# Mutations in a nanobody modeled against a bacterial DUF4440 domain-containing protein

Target, a DUF4440 domain-containing protein: MTVQADLAAFFADYVEAFARRDPDRLSDLWEPVGLFPSPTGNFAMPRAAFRDHCVTLMEFYRQQGVVRPVGDLLSAEALFPDVAQARMAYRMLGEAGEIIATWEHVYILRRSDRWRISLTIADGEMAAWADKGVDL

Starting nanobody binder, numbered sequentially along the chain: QVQLVESGGGLVQAGDSLRLSCAASGRIYLVLLLGWFRQAPGKERERVASIIAGSSYTDYADSVKGRFTISRDNAKRTLYLQMNTLKPEDTAVYYCAAEFASFGVYWGQGTQVTVSS

Computed backbone of the complex, before any changes:
């Protein structure tokens, strides 16, 4: 119950930072080093590199006609007192409100002074763009 | 579709340098990571160097730190691996890779590097 309210607020902040193209706020919501699982092994990404990657993502979304990202927290569960798992559904909206792409992400978050993302599983985004025929 | 083509391999002597190139065709905007991997006979493929797409952040295997440098030329859509002070243990097939988080990896065909003593 408290975890669900905390993470709802967390991801509202996260999505809003994407919507206003604020990569500094996005990266601050991550741990100093974030983990990205990969078929070739896990990749650890420092916050500064993640910030730069977000800039690239925002430009890509703009080129696809996305003007408004919308996120819905599908689930939030405390695995331990200061460790949580969340699942988010994203809808990337165009200027007319049309859905351009949708996907789900899974996150592991840790709380110290506040909640931060430690790890994301982002496989859904790649599949979503492939289904729309976007050349990657 | 993304296609990756490596070049620049060959036979060299210990202490020599080589520069590998990887030409990319297609769009790779959503690639998380670009990298070089190598595989020696009877061994698992290992990551040698990587660079985060959209960033200057690089990472290297301990065995090549200080000797190898990864770089890219966005205008030419080309990834490079400068290999200095080559050792016999660097002998392997070297692969260029473009990684999309845990969804998938595009691999090049590989280029042989052989370092004789």
């Amino acid at each position: 119950m408290t975890v669900q309210a905390d993470l709802a607020a967390f991801f509202a902040d996260y999505v809003e930072a994407f919507a206003r193209r604020d990569p500094d706020r996005l990266s601050d919501l991550w741990e100093p080093v974030g983990l990205f699982p990969s078929p070739t092994g896990n990749f650890a990404m420092p916050r500064a590199a993640f910030r730069d990657h977000c800039v690239t993502l925002m430009e890509f979304y703009r080129q696809q006609g996305v003007v408004r990202p919308v996120g819905d927290l599908l689930s939030a569960e405390a695995l331990f007192p200061d460790v949580a798992q969340a699942r988010m559904a994203y809808r990337m909206l165009g200027e007319a409100g049309e859905i351009i792409a949708t996907w789900e992400h899974v996150y592991i978050l840790r709380r110290s002074d506040r909640w931060r993302i430690s790890l994301t599983i982002a496989d859904g985004e790649m599949a979503a763009w492939a289904d729309k025929g976007v050349d990657l | 579709q993304v296609q990756l083509v490596e070049s620049g391999g060959g036979l060299v002597q210990a202490g020599d340098s080589l520069r590998l190139s990887c030409a990319a065709s297609g769009r790779i905007y959503l690639v998380l990571l670009l990298g070089w991997f190598r595989q020696a006979p009877g061994k698992e493929r290992e990551r040698v160097a990587s660079i985060i797409a959209g960033s200057s952040y690089t990472d290297y295997a301990d065995s090549v730190k200080g000797r190898f440098t990864i770089s890219r030329d966005n205008a030419k859509r080309t990834l490079y691996l400068q290999m200095n002070t080559l050792k016999p243990e660097d002998t392997a097939v070297y692969y260029c890779a473009a990684e999309f988080a845990s969804f998938g990896v595009y691999w090049g065909q590989g280029t042989q590097v052989t370092v004789s003593s």

All structures and effects on binding were computed, and none has been tested experimentally.

## p.Tyr57Asn

Binder Tyr57, in CDR2, packed against target Pro46 and Ala49. Engineered into the starting design, p.Tyr57Asn greatly loosened predicted binding. The mutant could not be placed reliably on the target. A short polar amide probably could not replace an aromatic ring on this nonpolar patch.

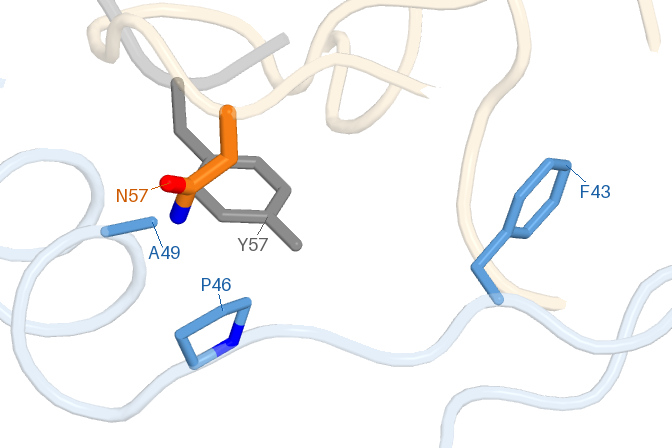
Binder mutation p.Tyr57Asn near target Phe43, Pro46 and Ala49, with the old side chain gray, the new one orange and target residues blue. Each close-up shows one of several predicted models, with close polar atoms joined by dashes; the text goes by what most predictions agree on, which may be fewer bonds.

## p.Ser55Phe

Binder Ser55, in CDR2, only grazed target Ala49 and Asp52. Overall, p.Ser55Phe pushed predicted binding sharply downward. No dependable binding geometry emerged. There may have been too little room for a phenyl ring beside the target helix.

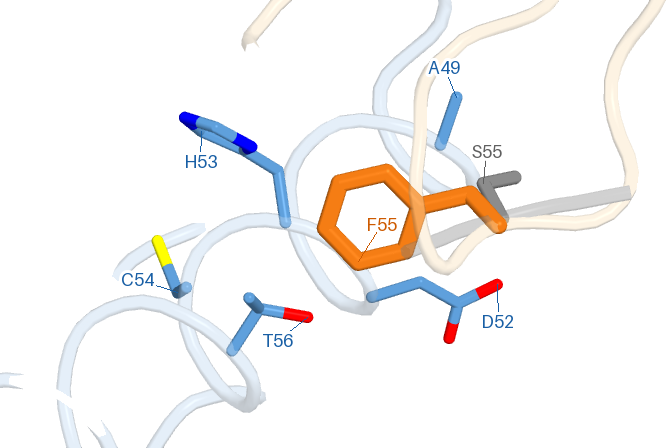
Binder mutation p.Ser55Phe, overlaid on the earlier pose, near target Ala49, Asp52, His53 and Thr56.

## p.Ala53Trp

Binder Ala53, in CDR2, made slight contact with target His53. Once p.Ala53Trp was made, the predicted interaction was about as strong as before. The indole packed against target Thr56, suggesting that bulk could be accommodated here but added little. Alanine was retained.

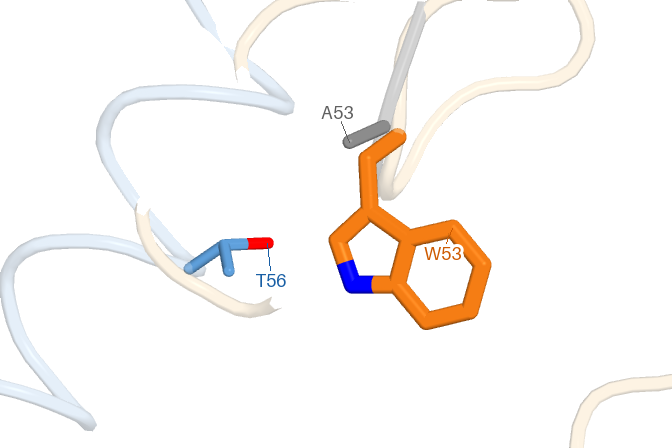
Binder mutation p.Ala53Trp beside target Thr56.

## p.Ser102Tyr

Binder Ser102, in CDR3, formed a hydrogen bond with the backbone of target Pro37. Introduced into the best design so far, p.Ser102Tyr roughly preserved predicted binding. The ring lay against target Pro37 and Ile121, but the serine's hydrogen bond was lost, as was a backbone hydrogen bond between binder Ile28 and target Leu136. Gains and losses may have canceled, and the mutation was not kept.

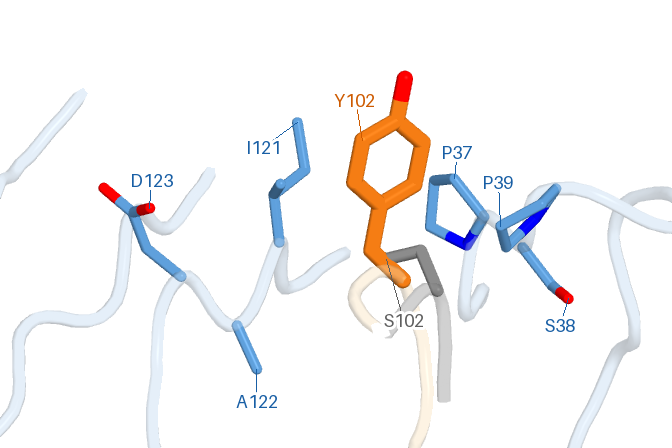
Binder mutation p.Ser102Tyr near target Pro37, Ser38, Ile121 and Ala122.

## p.Tyr57Leu

This mutant placed leucine where binder Tyr57 had met target Pro46 and Ala49. In net terms, p.Tyr57Leu moved predicted binding downward. Its position on the target was uncertain. The loss was smaller than with asparagine, suggesting that a hydrophobic side chain only partly substituted for the ring.

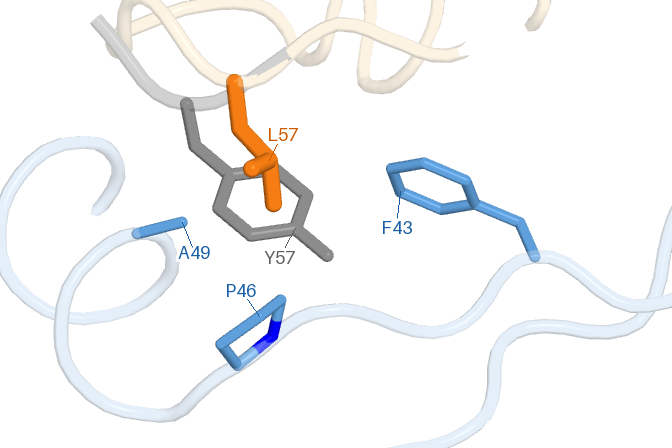
Binder mutation p.Tyr57Leu near target Phe43, Pro46 and Ala49.

## p.Tyr57Ser

Serine retained a hydroxyl group but lacked the ring that binder Tyr57 set against target Pro46 and Ala49. With p.Tyr57Ser in place, the predicted interaction was severely undermined. Again, the modeled complex was unreliable. Together, the three replacements pointed to tyrosine's broad nonpolar face as the useful feature.

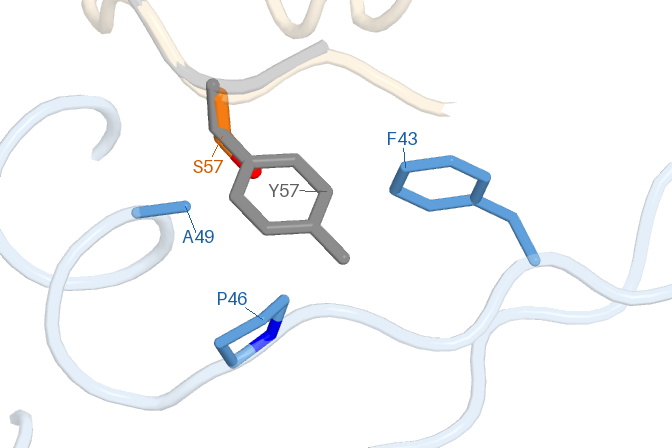
Binder mutation p.Tyr57Ser, overlaid on the earlier pose, near target Phe43, Pro46 and Ala49.

## p.Phe100Val

Binder Phe100, in CDR3, packed against target Met126 and Leu136. Built into the best design so far, p.Phe100Val loosened predicted binding. Valine still reached both residues, and binder Ser55 gained contact with target Asp52. However, binder Arg27 lost its contact with target Asp135, and binder Ile28 lost its backbone hydrogen bond to target Leu136. The smaller side chain may have supported the target's C-terminal tail less well.

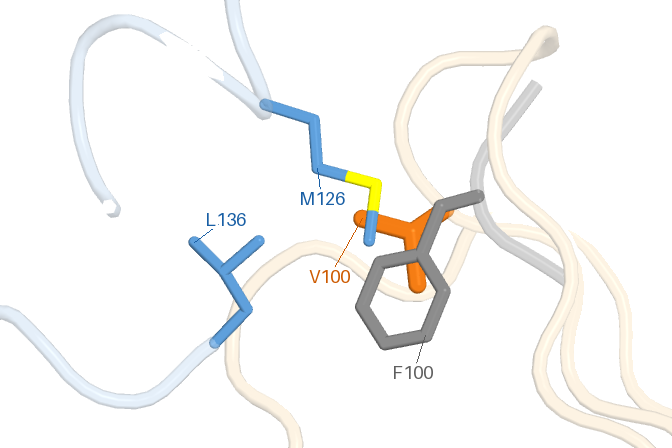
Binder mutation p.Phe100Val beside target Met126 and Leu136.

## p.Glu99Tyr

Binder Glu99, in CDR3, formed hydrogen bonds with target Ser38 and Thr40 and also packed against the latter. Overall, p.Glu99Tyr drove predicted binding far downward. The mutant had no well-defined pose. A carboxylate suits a loop bearing hydroxyl groups, and the bulkier, neutral phenol probably could not reproduce its bonds.

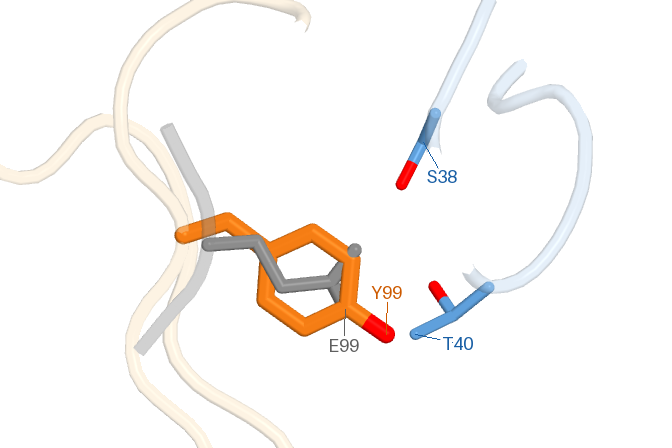
Binder mutation p.Glu99Tyr, overlaid on the earlier pose, near target Ser38 and Thr40.

## p.Val105Tyr

Binder Val105, in CDR3, rested on target Pro39 and Thr40. Once p.Val105Tyr was made, the predicted interaction was greatly weakened. No trustworthy arrangement of the complex was obtained. Tyrosine may have crowded a target loop that the compact valine fitted closely.

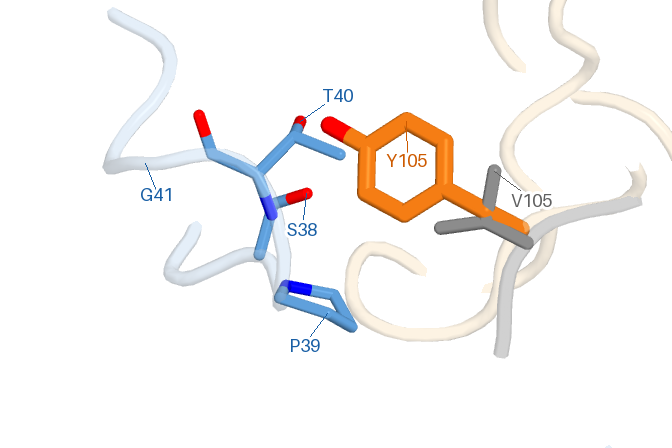
Binder mutation p.Val105Tyr, overlaid on the earlier pose, near target Ser38, Pro39, Thr40 and Gly41.

## p.Ser102Asp

This mutant replaced binder Ser102, the hydrogen-bond partner of the target Pro37 backbone, with an acidic residue. Engineered into the best design so far, p.Ser102Asp greatly tightened predicted binding and was carried forward. Aspartate packed against target Ala122 and Met126, while binder Phe100 lost contact with target Leu136.

These contacts alone did not explain the size of the gain. One possibility was that a short carboxylate, unlike serine or tyrosine, suited the backbone amides near the start of the target helix containing Met126.

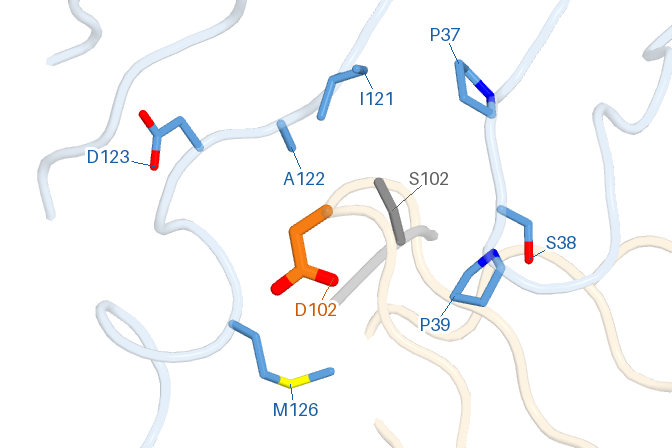
Binder mutation p.Ser102Asp near target Pro37, Ala122, Asp123 and Met126.

## p.Leu30Phe

In the best design so far, which now carried Asp102, CDR1 residue Leu30 packed against target Phe60 and Trp129. On this background, p.Leu30Phe shifted predicted binding downward. Phenylalanine lost both contacts and only brushed target Thr56. Elsewhere, binder Ile52 replaced binder Leu32 against target Phe43, and binder Tyr106 reached target Met126. The rigid ring probably fitted the two target aromatics less well than leucine.

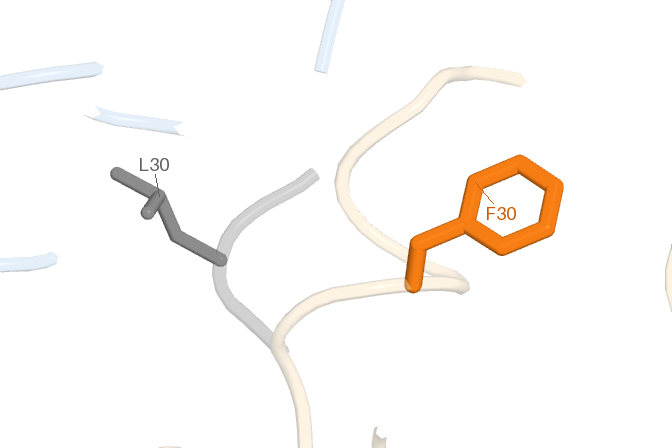
Binder mutation p.Leu30Phe, with the earlier binder overlaid on the mutant's pose.

## p.Ser55Val

Valine introduced a branched, nonpolar group at binder Ser55, which lightly touched target Ala49 and Asp52. After p.Ser55Val was made, the predicted interaction was strongly undermined. The binding mode could not be assigned with confidence. Since both valine and phenylalanine fared poorly, serine's small size or polarity may have mattered, perhaps for the shape of CDR2.

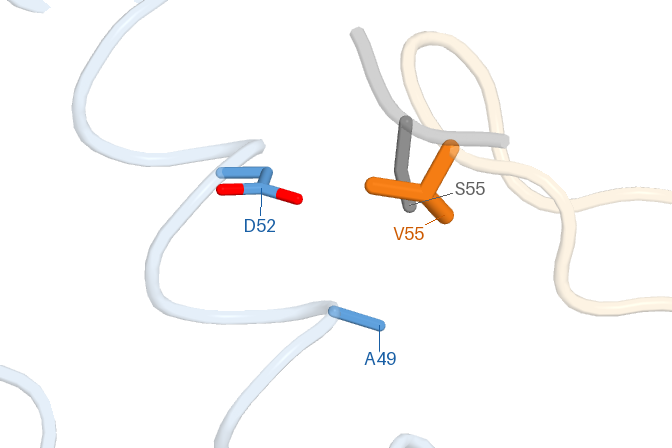
Binder mutation p.Ser55Val beside target Ala49 and Asp52.

## p.Phe103Gly

Binder Phe103, in CDR3, now lay along target Pro37, Ser38 and Pro39. Introduced into the best design so far, p.Phe103Gly loosened predicted binding. Glycine kept only a marginal contact with target Pro39. Binder Ala101 lost its backbone hydrogen bond to target Ala122, and binder Val105 no longer packed on target Pro39. The ring probably both covered the prolines and steadied CDR3.

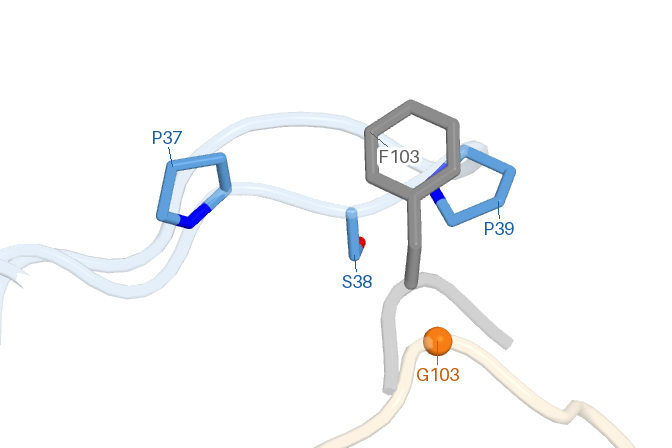
Binder mutation p.Phe103Gly beside target Pro37, Ser38 and Pro39.

## p.Tyr29Val

Binder Tyr29, in CDR1, by now only skimmed target Phe60 and Leu136. In effect, p.Tyr29Val left predicted binding where it was, and tyrosine was retained. Valine packed against target Met126, Trp129 and Ala130, so this position appeared able to use alternative hydrophobic surfaces. The contact changes at binder Leu32, Ile52 and Tyr106 seen with p.Leu30Phe recurred, suggesting that they had not caused that mutant's loss.

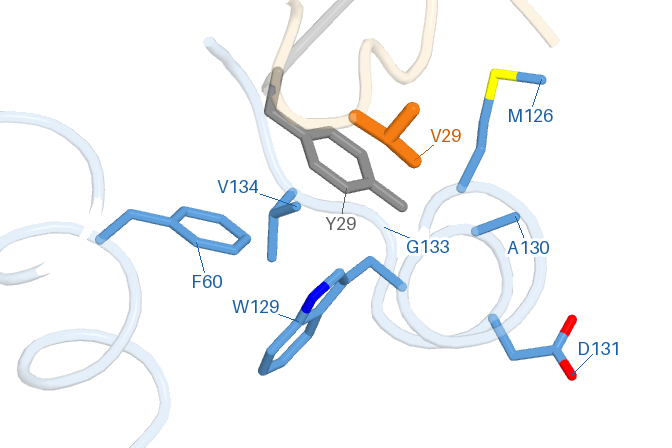
Binder mutation p.Tyr29Val near target Phe60, Met126, Trp129 and Ala130.

## p.Gly104Tyr

Binder Gly104, in CDR3, had no consistent contact with the target. Once p.Gly104Tyr was made, the predicted interaction was strengthened, and the mutation was kept. Tyrosine packed against target Met126, and binder Val2 gained contact with target Leu136. Binder Asp102 also gained hydrogen bonds to the backbone of target Gly124 and Glu125. The ring probably added nonpolar contact, while removing a flexible glycine may have helped position the aspartate.

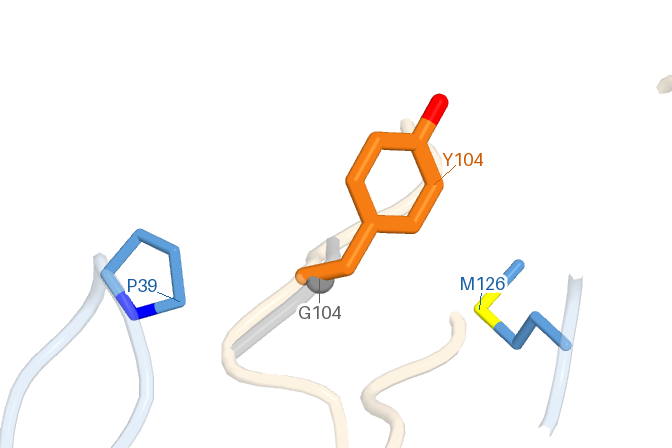
Binder mutation p.Gly104Tyr near target Pro39 and Met126.

## Final design and predicted requirements of the target

The best design overall carried p.Ser102Asp and p.Gly104Tyr. Its interface was modeled with confidence, and its predicted binding was far stronger than that of the starting design.

Final sequence: QVQLVESGGGLVQAGDSLRLSCAASGRIYLVLLLGWFRQAPGKERERVASIIAGSSYTDYADSVKGRFTISRDNAKRTLYLQMNTLKPEDTAVYYCAAEFADFYVYWGQGTQVTVSS

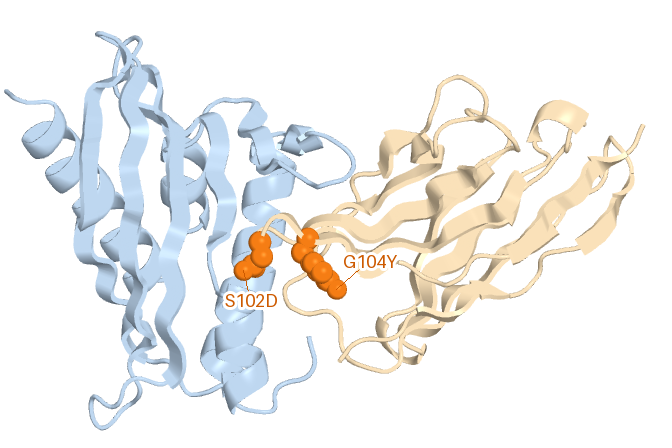
The final complex, with the target pale blue, the binder pale orange and the side chains that differ from the start shown as orange spheres.

The predictions favored a CDR3 that engaged two target segments. At the Pro37–Thr40 loop, they favored a carboxylate at binder position 99, an aromatic ring at 103 and a compact hydrophobic residue at 105. At the Ala122–Met126 segment, they favored rings at binder positions 100 and 104 against the methionine, together with aspartate at 102. In the final model, that aspartate formed hydrogen bonds to the backbone of target Gly124, Glu125 and Met126, despite the nearby negative charge of Glu125.

Outside CDR3, the models favored binder Leu30 against target Phe60 and Trp129, a small polar residue at binder position 55 and tyrosine at 57, beside target Ala49. Binder Leu32, Leu33 and Ile52 covered the target's hydrophobic strand surface of Phe36, Phe43 and Met45, and framework Phe37, Arg47 and Trp107 surrounded target Thr40, although none was varied. Binder positions 29 and 53 each tolerated the one substitution tried. The predictions argued against shrinking the rings at binder positions 57, 100 and 103, and against adding bulk at 30, 55, 99 or 105.